The target is a DUF2147 domain-containing protein from Rhodosalinus halophilus.

Target sequence: MTSPSPLSSFAAMGLIAAQAVPAGAEPVLGTWRTGPDSKDQYAHVVVERCAQDICGTIARAFDAQGREIHTPNVGERVFWGLEPAGGNRYEGRAYVPAHDRTYDGELVLEGDRLTVRGCLGPVCRSQKWRRVR

Starting antibody Fv, with its heavy chain (HC) and light chain (LC) each numbered sequentially: VH: EVQLQESGPSLVKPSQTLSLTCSVTGDSITRHSWSWIRKFPGNKLEYMGYIGYKGKASYHPSLKSRISITRDTSKNQYYLQLNSVTTEDTATYYCASSDGFVWGAGTTVTVSS VL: DIVLTQSPATLSVTPGDSVSLSCRASQSVIDFLHWYQQKSHESPRLLIKYADELQSGIPSRFSGSGSGTDFTLSINSVETEDFGMYFCQQLLSVPFTFGGGTKLEIK

Predicted structure:
Amino acid sequence: MTSPSPLSSFAAMGLIAAQAVPAGAEPVLGTWRTGPDSKDQYAHVVVERCAQDICGTIARAFDAQGREIHTPNVGERVFWGLEPAGGNRYEGRAYVPAHDRTYDGELVLEGDRLTVRGCLGPVCRSQKWRRVR
Amino acid sequence: EVQLQESGPSLVKPSQTLSLTCSVTGDSITRHSWSWIRKFPGNKLEYMGYIGYKGKASYHPSLKSRISITRDTSKNQYYLQLNSVTTEDTATYYCASSDGFVWGAGTTVTVSS
Amino acid sequence: DIVLTQSPATLSVTPGDSVSLSCRASQSVIDFLHWYQQKSHESPRLLIKYADELQSGIPSRFSGSGSGTDFTLSINSVETEDFGMYFCQQLLSVPFTFGGGTKLEIK
Repeated sequence: MTSPSPLSSFAAMGLIAAQAVPAGAEPVLGTWRTGPDSKDQYAHVVVERCAQDICGTIARAFDAQGREIHTPNVGERVFWGLEPAGGNRYEGRAYVPAHDRTYDGELVLEGDRLTVRGCLGPVCRSQKWRRVR
Repeated sequence: EVQLQESGPSLVKPSQTLSLTCSVTGDSITRHSWSWIRKFPGNKLEYMGYIGYKGKASYHPSLKSRISITRDTSKNQYYLQLNSVTTEDTATYYCASSDGFVWGAGTTVTVSS
Repeated sequence: DIVLTQSPATLSVTPGDSVSLSCRASQSVIDFLHWYQQKSHESPRLLIKYADELQSGIPSRFSGSGSGTDFTLSINSVETEDFGMYFCQQLLSVPFTFGGGTKLEIK
């Protein structure tokens, strides 16, 4: 599998290759696979910019066999107001549809893993998500 | 692995202050919230209060006038002080993470003349 | 304070029986409810977290169910090591109150 070589064929177009990883890229952006719920169902959450912040929305849901399913939760915003909070951490608000409740949210990024945490007072709950793409 | 161990006196006289220490190993106490719980004779458990990740405490309303929960991050310890004890404060005292995942072994305190 | 009422207060069974223990909250705690086992002279042992999540290292004969105000701990085929006290605790609202307990004892 060959990656494009910026030095031979498109050196004059090297401005395109020089912007393949723009300065200030936000590594938390992308699509993340959630951990399974009590029915072994999971979702893909798209993390993207929304105005001045970062948001996450349920884009697709899957059953235990990996088949895509339709649920009312598809399209729900589950994170908003996310801002960098030092290092690899982000803080904002988290909504859990099953609880119909909003929590203080924290994301901790470690490569292709994301620890997603929601807190209500001194009690926090977390789940590990894996990057899809 | 996080471990908790209570220490302090086993006997305290009425009207005195009960002071207990919880020593935490295996993680920094600033990463979690930490609670004190006690068990009375007769198997009744009472949640007493907690100290949060940022060092702010919250107490059961019935104890608020005489309880203090503090910590020392350099020693990785947190503390219970209970003023003006009576025989009704006789119990086994536990330290625990506030999420209930980790408990100390407990220390029995008798309040008696 | 959220009051947790456990029933029955005492449950006498023979090893091999399957049992259910009840915890009812005075108001919704969503799924912020833990179940503990406590044997004599021991600290509480977490069995079930958040209503239905089995804690690591706990035998699969234990399970939890419920949400809101009504919760159940089930033990499939009770073993001799299971006798002791069982408590529920809510973790939604401070003070994080406990139920009065159910004693599981040999018949």

Every structure and outcome here reflects how a computer model saw the interface, and none was measured at the bench.

Round 1 combined HC Ser98→Ala with LC Leu92→Phe, and the pair was predicted to be neutral. HC Ser98, in CDR-H3, had only grazed the target's Pro122 and Val123, whereas alanine rested against Pro122. In CDR-L3, LC Leu92 had been just within reach of the target's Arg101 and Leu120, and the larger phenylalanine leaned on both. These closer nonpolar contacts brought no clear gain, for reasons the contacts do not reveal. Neither mutation was kept, and the starting design remained the reference, the design to beat.

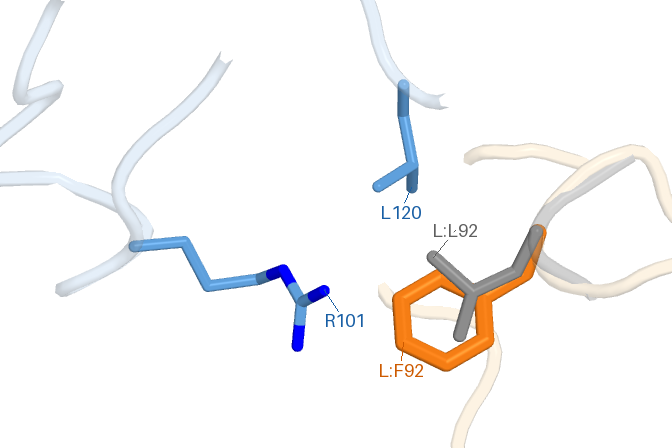
LC Leu92→Phe beside the target's Arg101 and Leu120, with the old binder laid onto the new pose, the old side chain in gray, the new one in orange and target residues in blue. Throughout, dashed lines are the polar contacts of just the one model drawn; a bond that most other predictions lack is treated as absent in the text.

In round 2, HC Arg31→Asp was paired with HC Ser98→His. This variant underperformed badly in silico, and the model could no longer place it on the target with confidence. HC Arg31, in CDR-H1, had merely brushed the target's Arg117, so an aspartate might have been expected to offer a welcome opposite charge. A histidine ring at HC 98, however, needs much more room than serine or alanine and may have crowded the target's Pro122 and Val123. Either mutation could have been responsible, and both were dropped.

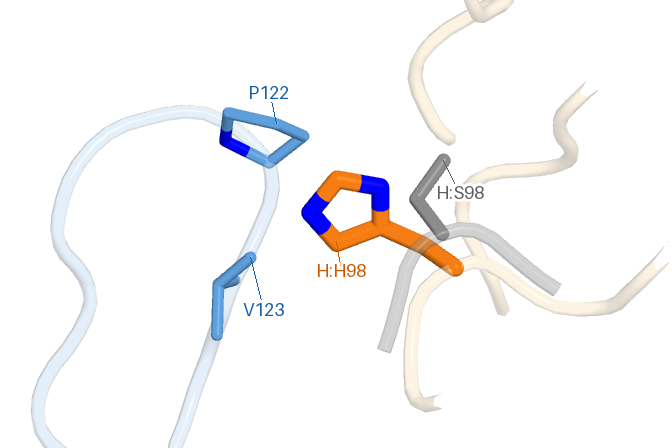
HC Ser98→His near the target's Pro122 and Val123, with the variant laid onto the earlier design's pose.

Round 3 made a single mutation in CDR-L1, LC Ile30→Ala, which was predicted to be strongly deleterious. The isoleucine had lain against His99, in a helix of the target, while the alanine variant had no reliable binding position. Cutting a branched hydrocarbon down to a methyl group probably removed the surface that met the histidine ring.

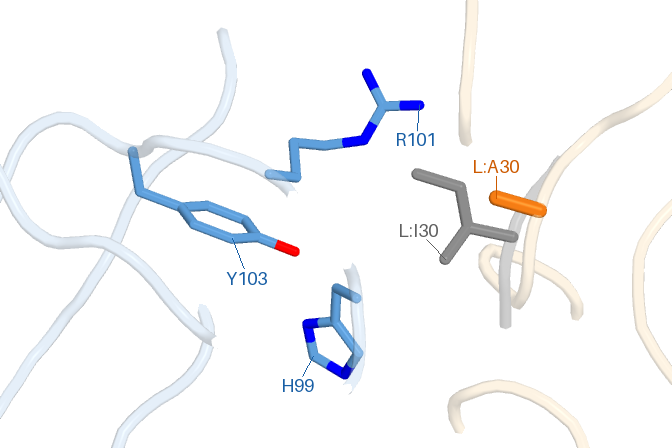
LC Ile30→Ala with the target's His99, Arg101 and Tyr103.

With LC Phe32→Leu in round 4, the antibody was predicted to bind far more weakly. This CDR-L1 phenylalanine had touched the target's Tyr103, Val123 and Arg125, all in strands, and without it no convincing complex emerged. Leucine is also hydrophobic, but it is smaller and has no flat face. A broad aromatic ring likely does a better job of spanning a tyrosine, a valine and the long side chain of an arginine.

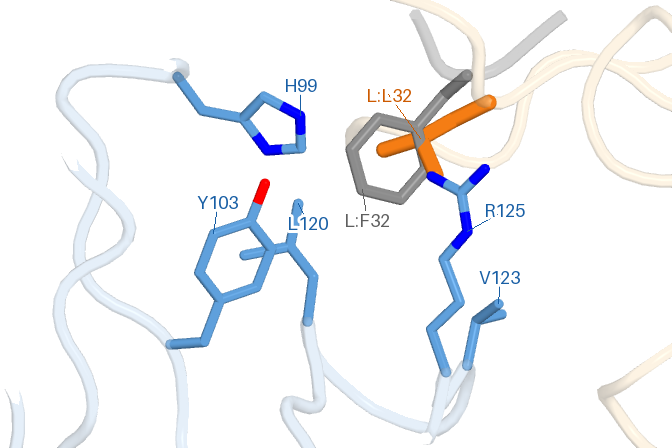
LC Phe32→Leu among the target's His99, Tyr103, Leu120, Val123 and Arg125.

Round 5 tried LC Asp31→Gln, between those two CDR-L1 positions, and it was predicted to be very harmful. The aspartate had formed a salt bridge with the target's Arg125. With glutamine, the model was unsure where the antibody belonged. Glutamine can still make hydrogen bonds, but it is both uncharged and longer, so either the lost charge or the added length could have mattered.

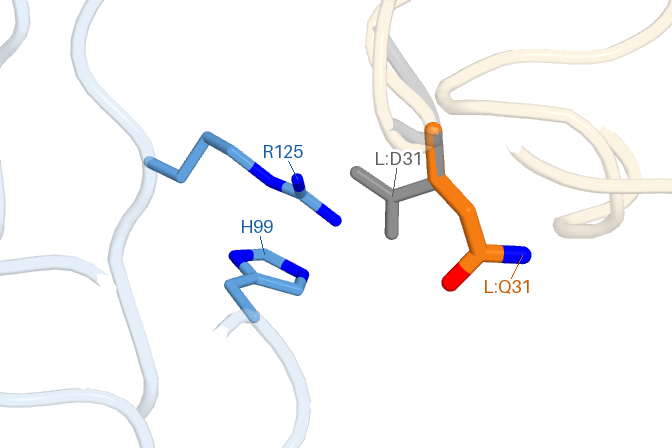
LC Asp31→Gln near the target's His99 and Arg125, with the variant laid onto the earlier design's pose.

LC Asp31→Asn followed in round 6 and fell far short of the reference in silico, again without a dependable placement. This comparison was more telling, because asparagine has nearly the size and shape of aspartate but carries a neutral amide in place of the carboxylate. The result suggested that the negative charge facing the target's Arg125 was the important feature.

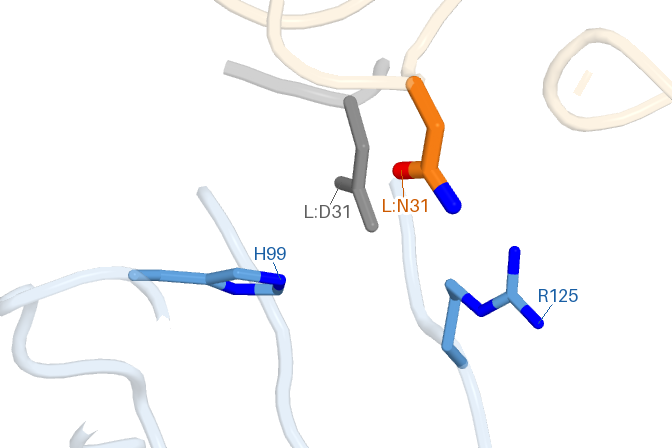
LC Asp31→Asn beside the target's His99 and Arg125.

In round 7 the same position received LC Asp31→Leu, and predicted binding was much weaker. Leucine branches at the same carbon as aspartate, but it can offer the target's Arg125 neither a charge nor a hydrogen bond. No well-defined complex was found, so hydrophobic bulk apparently could not stand in for the salt bridge.

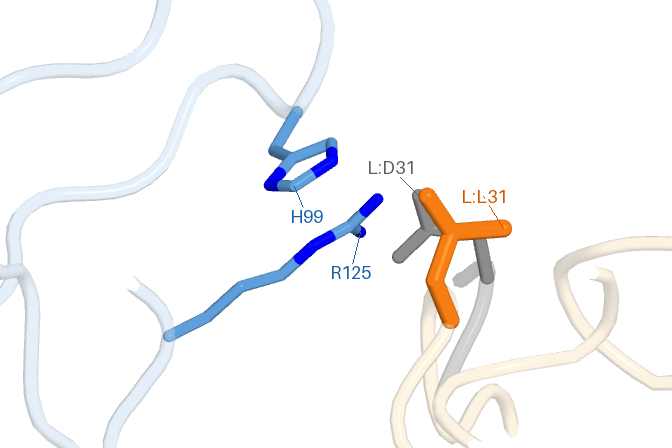
LC Asp31→Leu next to the target's His99 and Arg125.

Round 8 tested LC Asp31→Thr, which was predicted to be severely deleterious and left the antibody's position uncertain. Threonine is compact and has a hydroxyl group, but it cannot form an ion pair with the target's Arg125. The replacements at LC 31 had differed in length, branching and polarity, yet all lacked a negative charge, which was the simplest explanation for their shared outcome. The aspartate stayed.

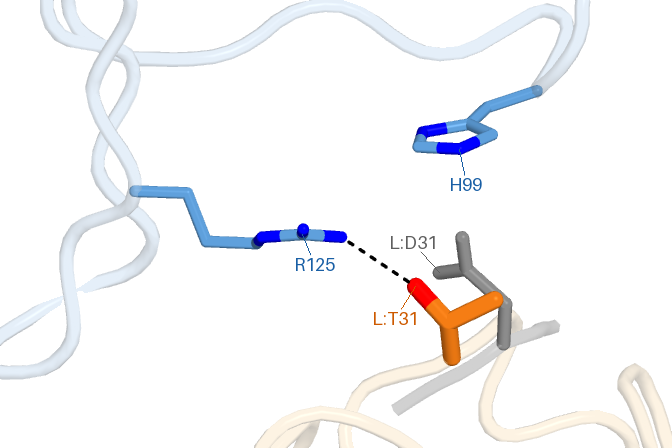
LC Asp31→Thr with the target's His99 and Arg125.

Round 9 brought together LC Glu53→Tyr and LC Leu92→Asn. The double mutant underperformed by a wide margin in silico and had no trustworthy bound arrangement. LC Glu53, in CDR-L2, had made its own salt bridge with the target's Arg125, which tyrosine could not reproduce. Asparagine at LC 92 meanwhile put a polar group where leucine had lightly touched the target's Arg101 and Leu120. Losing either the charge or the nonpolar surface could have hurt, and this round could not separate them.

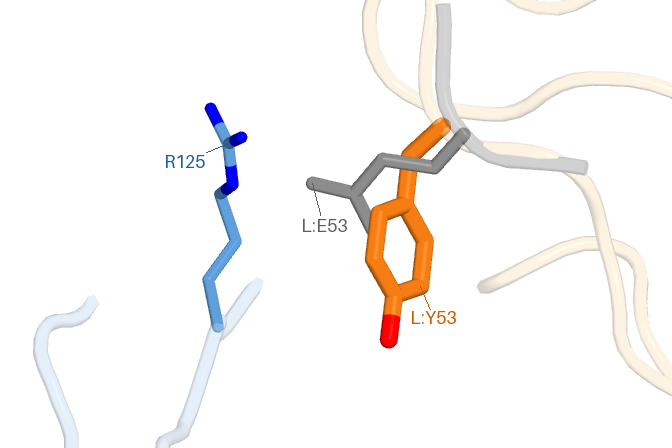
LC Glu53→Tyr near the target's Arg125, with the variant laid onto the earlier design's pose.

For round 10 the mutation was LC Ile30→Gln, and it was predicted to be highly harmful. Where isoleucine had rested against the target's His99, glutamine gave no settled complex to inspect. It has far more reach than the alanine of round 3, but it is flexible and ends in a polar group. Together, the two results suggested that this position needed both bulk and hydrophobic character.

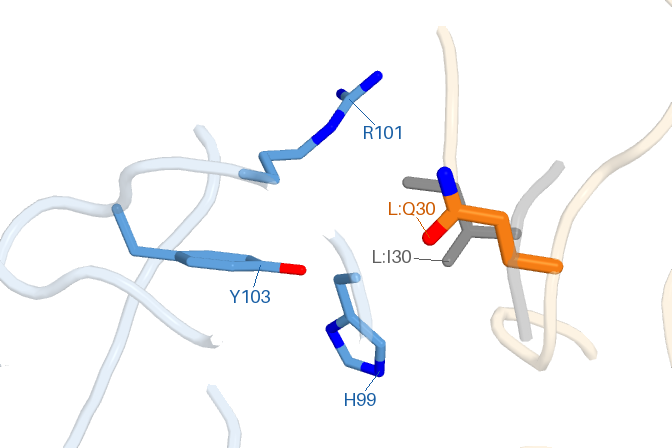
LC Ile30→Gln alongside the target's His99, Arg101 and Tyr103.

Round 11 paired LC Phe32→Tyr with LC Tyr50→Lys, producing a design predicted to bind much more weakly, with no credible placement. Both original rings had contacted the target's Arg125, LC Tyr50 doing so from CDR-L2. Lysine removed one ring and introduced a positive charge that might repel the arginine. Tyrosine at LC 32 kept its ring but added a hydroxyl that may not have fitted near the target's Tyr103 and Val123. Neither mutation was tested alone, and the starting design was still the reference.

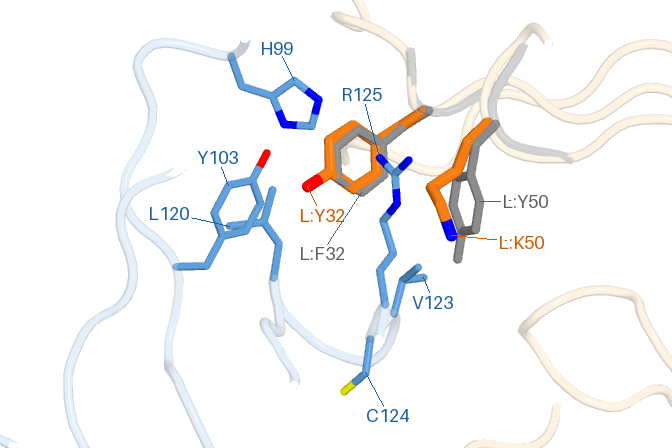
LC Phe32→Tyr and LC Tyr50→Lys with the target's Tyr103, Val123, Arg125 and their neighbors, the variant laid onto the earlier design's pose.

Round 12 introduced LC Phe32→Trp, which outperformed the reference in silico. Tryptophan kept the phenylalanine's contacts with the target's Tyr103, Val123 and Arg125, extended to Leu120 and formed a hydrogen bond with Tyr103. Its larger ring system and its NH donor plausibly explained the gain, in keeping with the poor showing of the smaller leucine.

Nearby, LC Asp31 came to rest against the target's His99, while LC Glu53 lost its salt bridge with Arg125. That bridge was evidently dispensable, at least with tryptophan present. LC Trp32 was carried forward in the new reference.

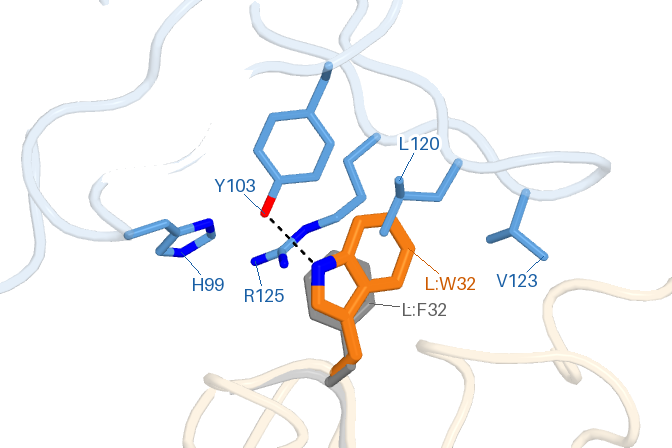
LC Phe32→Trp among the target's His99, Tyr103, Leu120, Val123 and Arg125.

Built on that design, round 13 combined HC Tyr50→Met with LC Tyr50→Gln. The pair was predicted to be strongly deleterious, and the model lost confidence in the complex. HC Tyr50, in CDR-H2, had lain against Pro122 in a loop of the target, and LC Tyr50 against the target's Arg125. Aromatic faces are good partners for both proline rings and arginine side chains, and the flexible replacements may have supported them less well. The damage could not be assigned to either mutation, so both tyrosines stayed without either being shown essential.

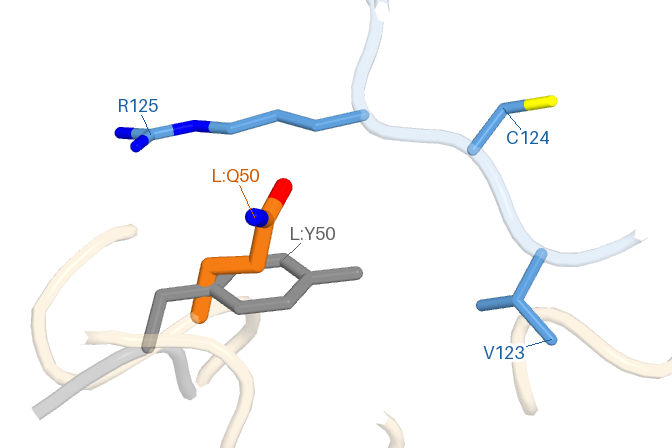
LC Tyr50→Gln beside the target's Val123, Cys124 and Arg125.

In round 14, HC Tyr53→Lys and LC Phe96→His were made together, and the result was predicted to bind more tightly than the reference. In the starting design, HC Tyr53 of CDR-H2 had touched the target's Cys124 and hydrogen bonded to the backbone of Gly121 and Pro122. In the current reference it had no consistent contact, so there was probably little to lose. Lysine just reached the target's Glu106, a complementary charge, though no salt bridge was seen. In CDR-L3, LC Phe96 had contacted the target's Pro122 and Val123, and the smaller histidine kept only Pro122.

Other residues gathered around that proline. HC Ser33 gained a hydrogen bond to its backbone, and HC Ser98 and LC Val94 settled against it, while LC Asp31 gave up its packing against the target's His99. A snugger fit around the loop may have explained the improvement, but neither mutation could be credited alone. Both were kept.

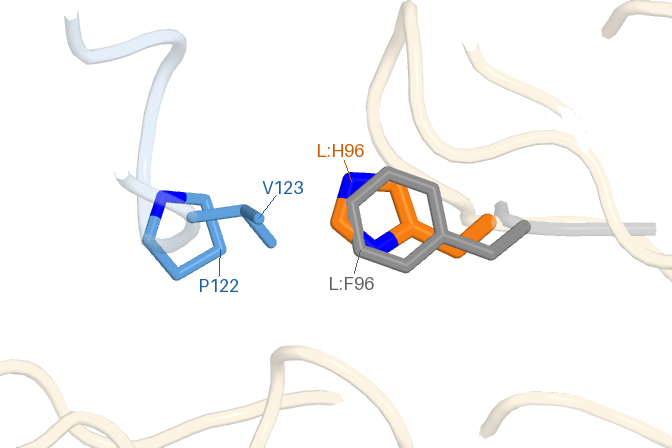
LC Phe96→His next to the target's Pro122 and Val123.

The round 14 design was the best overall, carrying LC Phe32→Trp, HC Tyr53→Lys and LC Phe96→His. It far outperformed the starting antibody in silico, and its interface was predicted with confidence.

Final sequence: VH: EVQLQESGPSLVKPSQTLSLTCSVTGDSITRHSWSWIRKFPGNKLEYMGYIGKKGKASYHPSLKSRISITRDTSKNQYYLQLNSVTTEDTATYYCASSDGFVWGAGTTVTVSS VL: DIVLTQSPATLSVTPGDSVSLSCRASQSVIDWLHWYQQKSHESPRLLIKYADELQSGIPSRFSGSGSGTDFTLSINSVETEDFGMYFCQQLLSVPHTFGGGTKLEIK

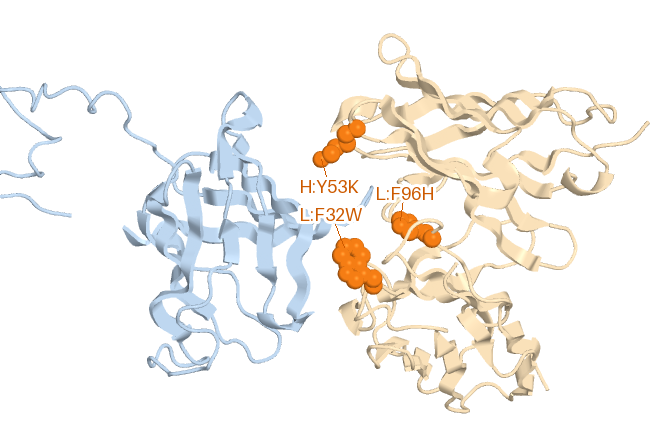
The whole final complex, with the target in pale blue, the binder in pale orange and the side chains that differ from the start as orange spheres.

For this target, the predictions most clearly favored three neighboring side chains in CDR-L1. LC 30 called for a bulky hydrophobic residue, with isoleucine lying against the target's His99 and Arg101. LC 31 called for a negative charge, with aspartate bridging to Arg125 and, in the final model, hydrogen bonding to His99. LC 32 did best with a large aromatic, tryptophan, covering Tyr103, Leu120, Val123 and Arg125 and hydrogen bonding to Tyr103.

The favored design also surrounded the target's Pro122 with the small HC Ser33 and Ser98, the rings of HC Tyr50 and LC His96, and LC Val94. It kept LC Tyr50 against Arg125 and LC Leu92 against Leu120. The predictions argued against shrinking LC 30 or making it polar, neutralizing LC 31, or removing the ring at LC 32. More tentatively, since these mutations came only in pairs, they discouraged a bulky residue at HC 98, a polar one at LC 92, and replacing the tyrosine at position 50 of either chain.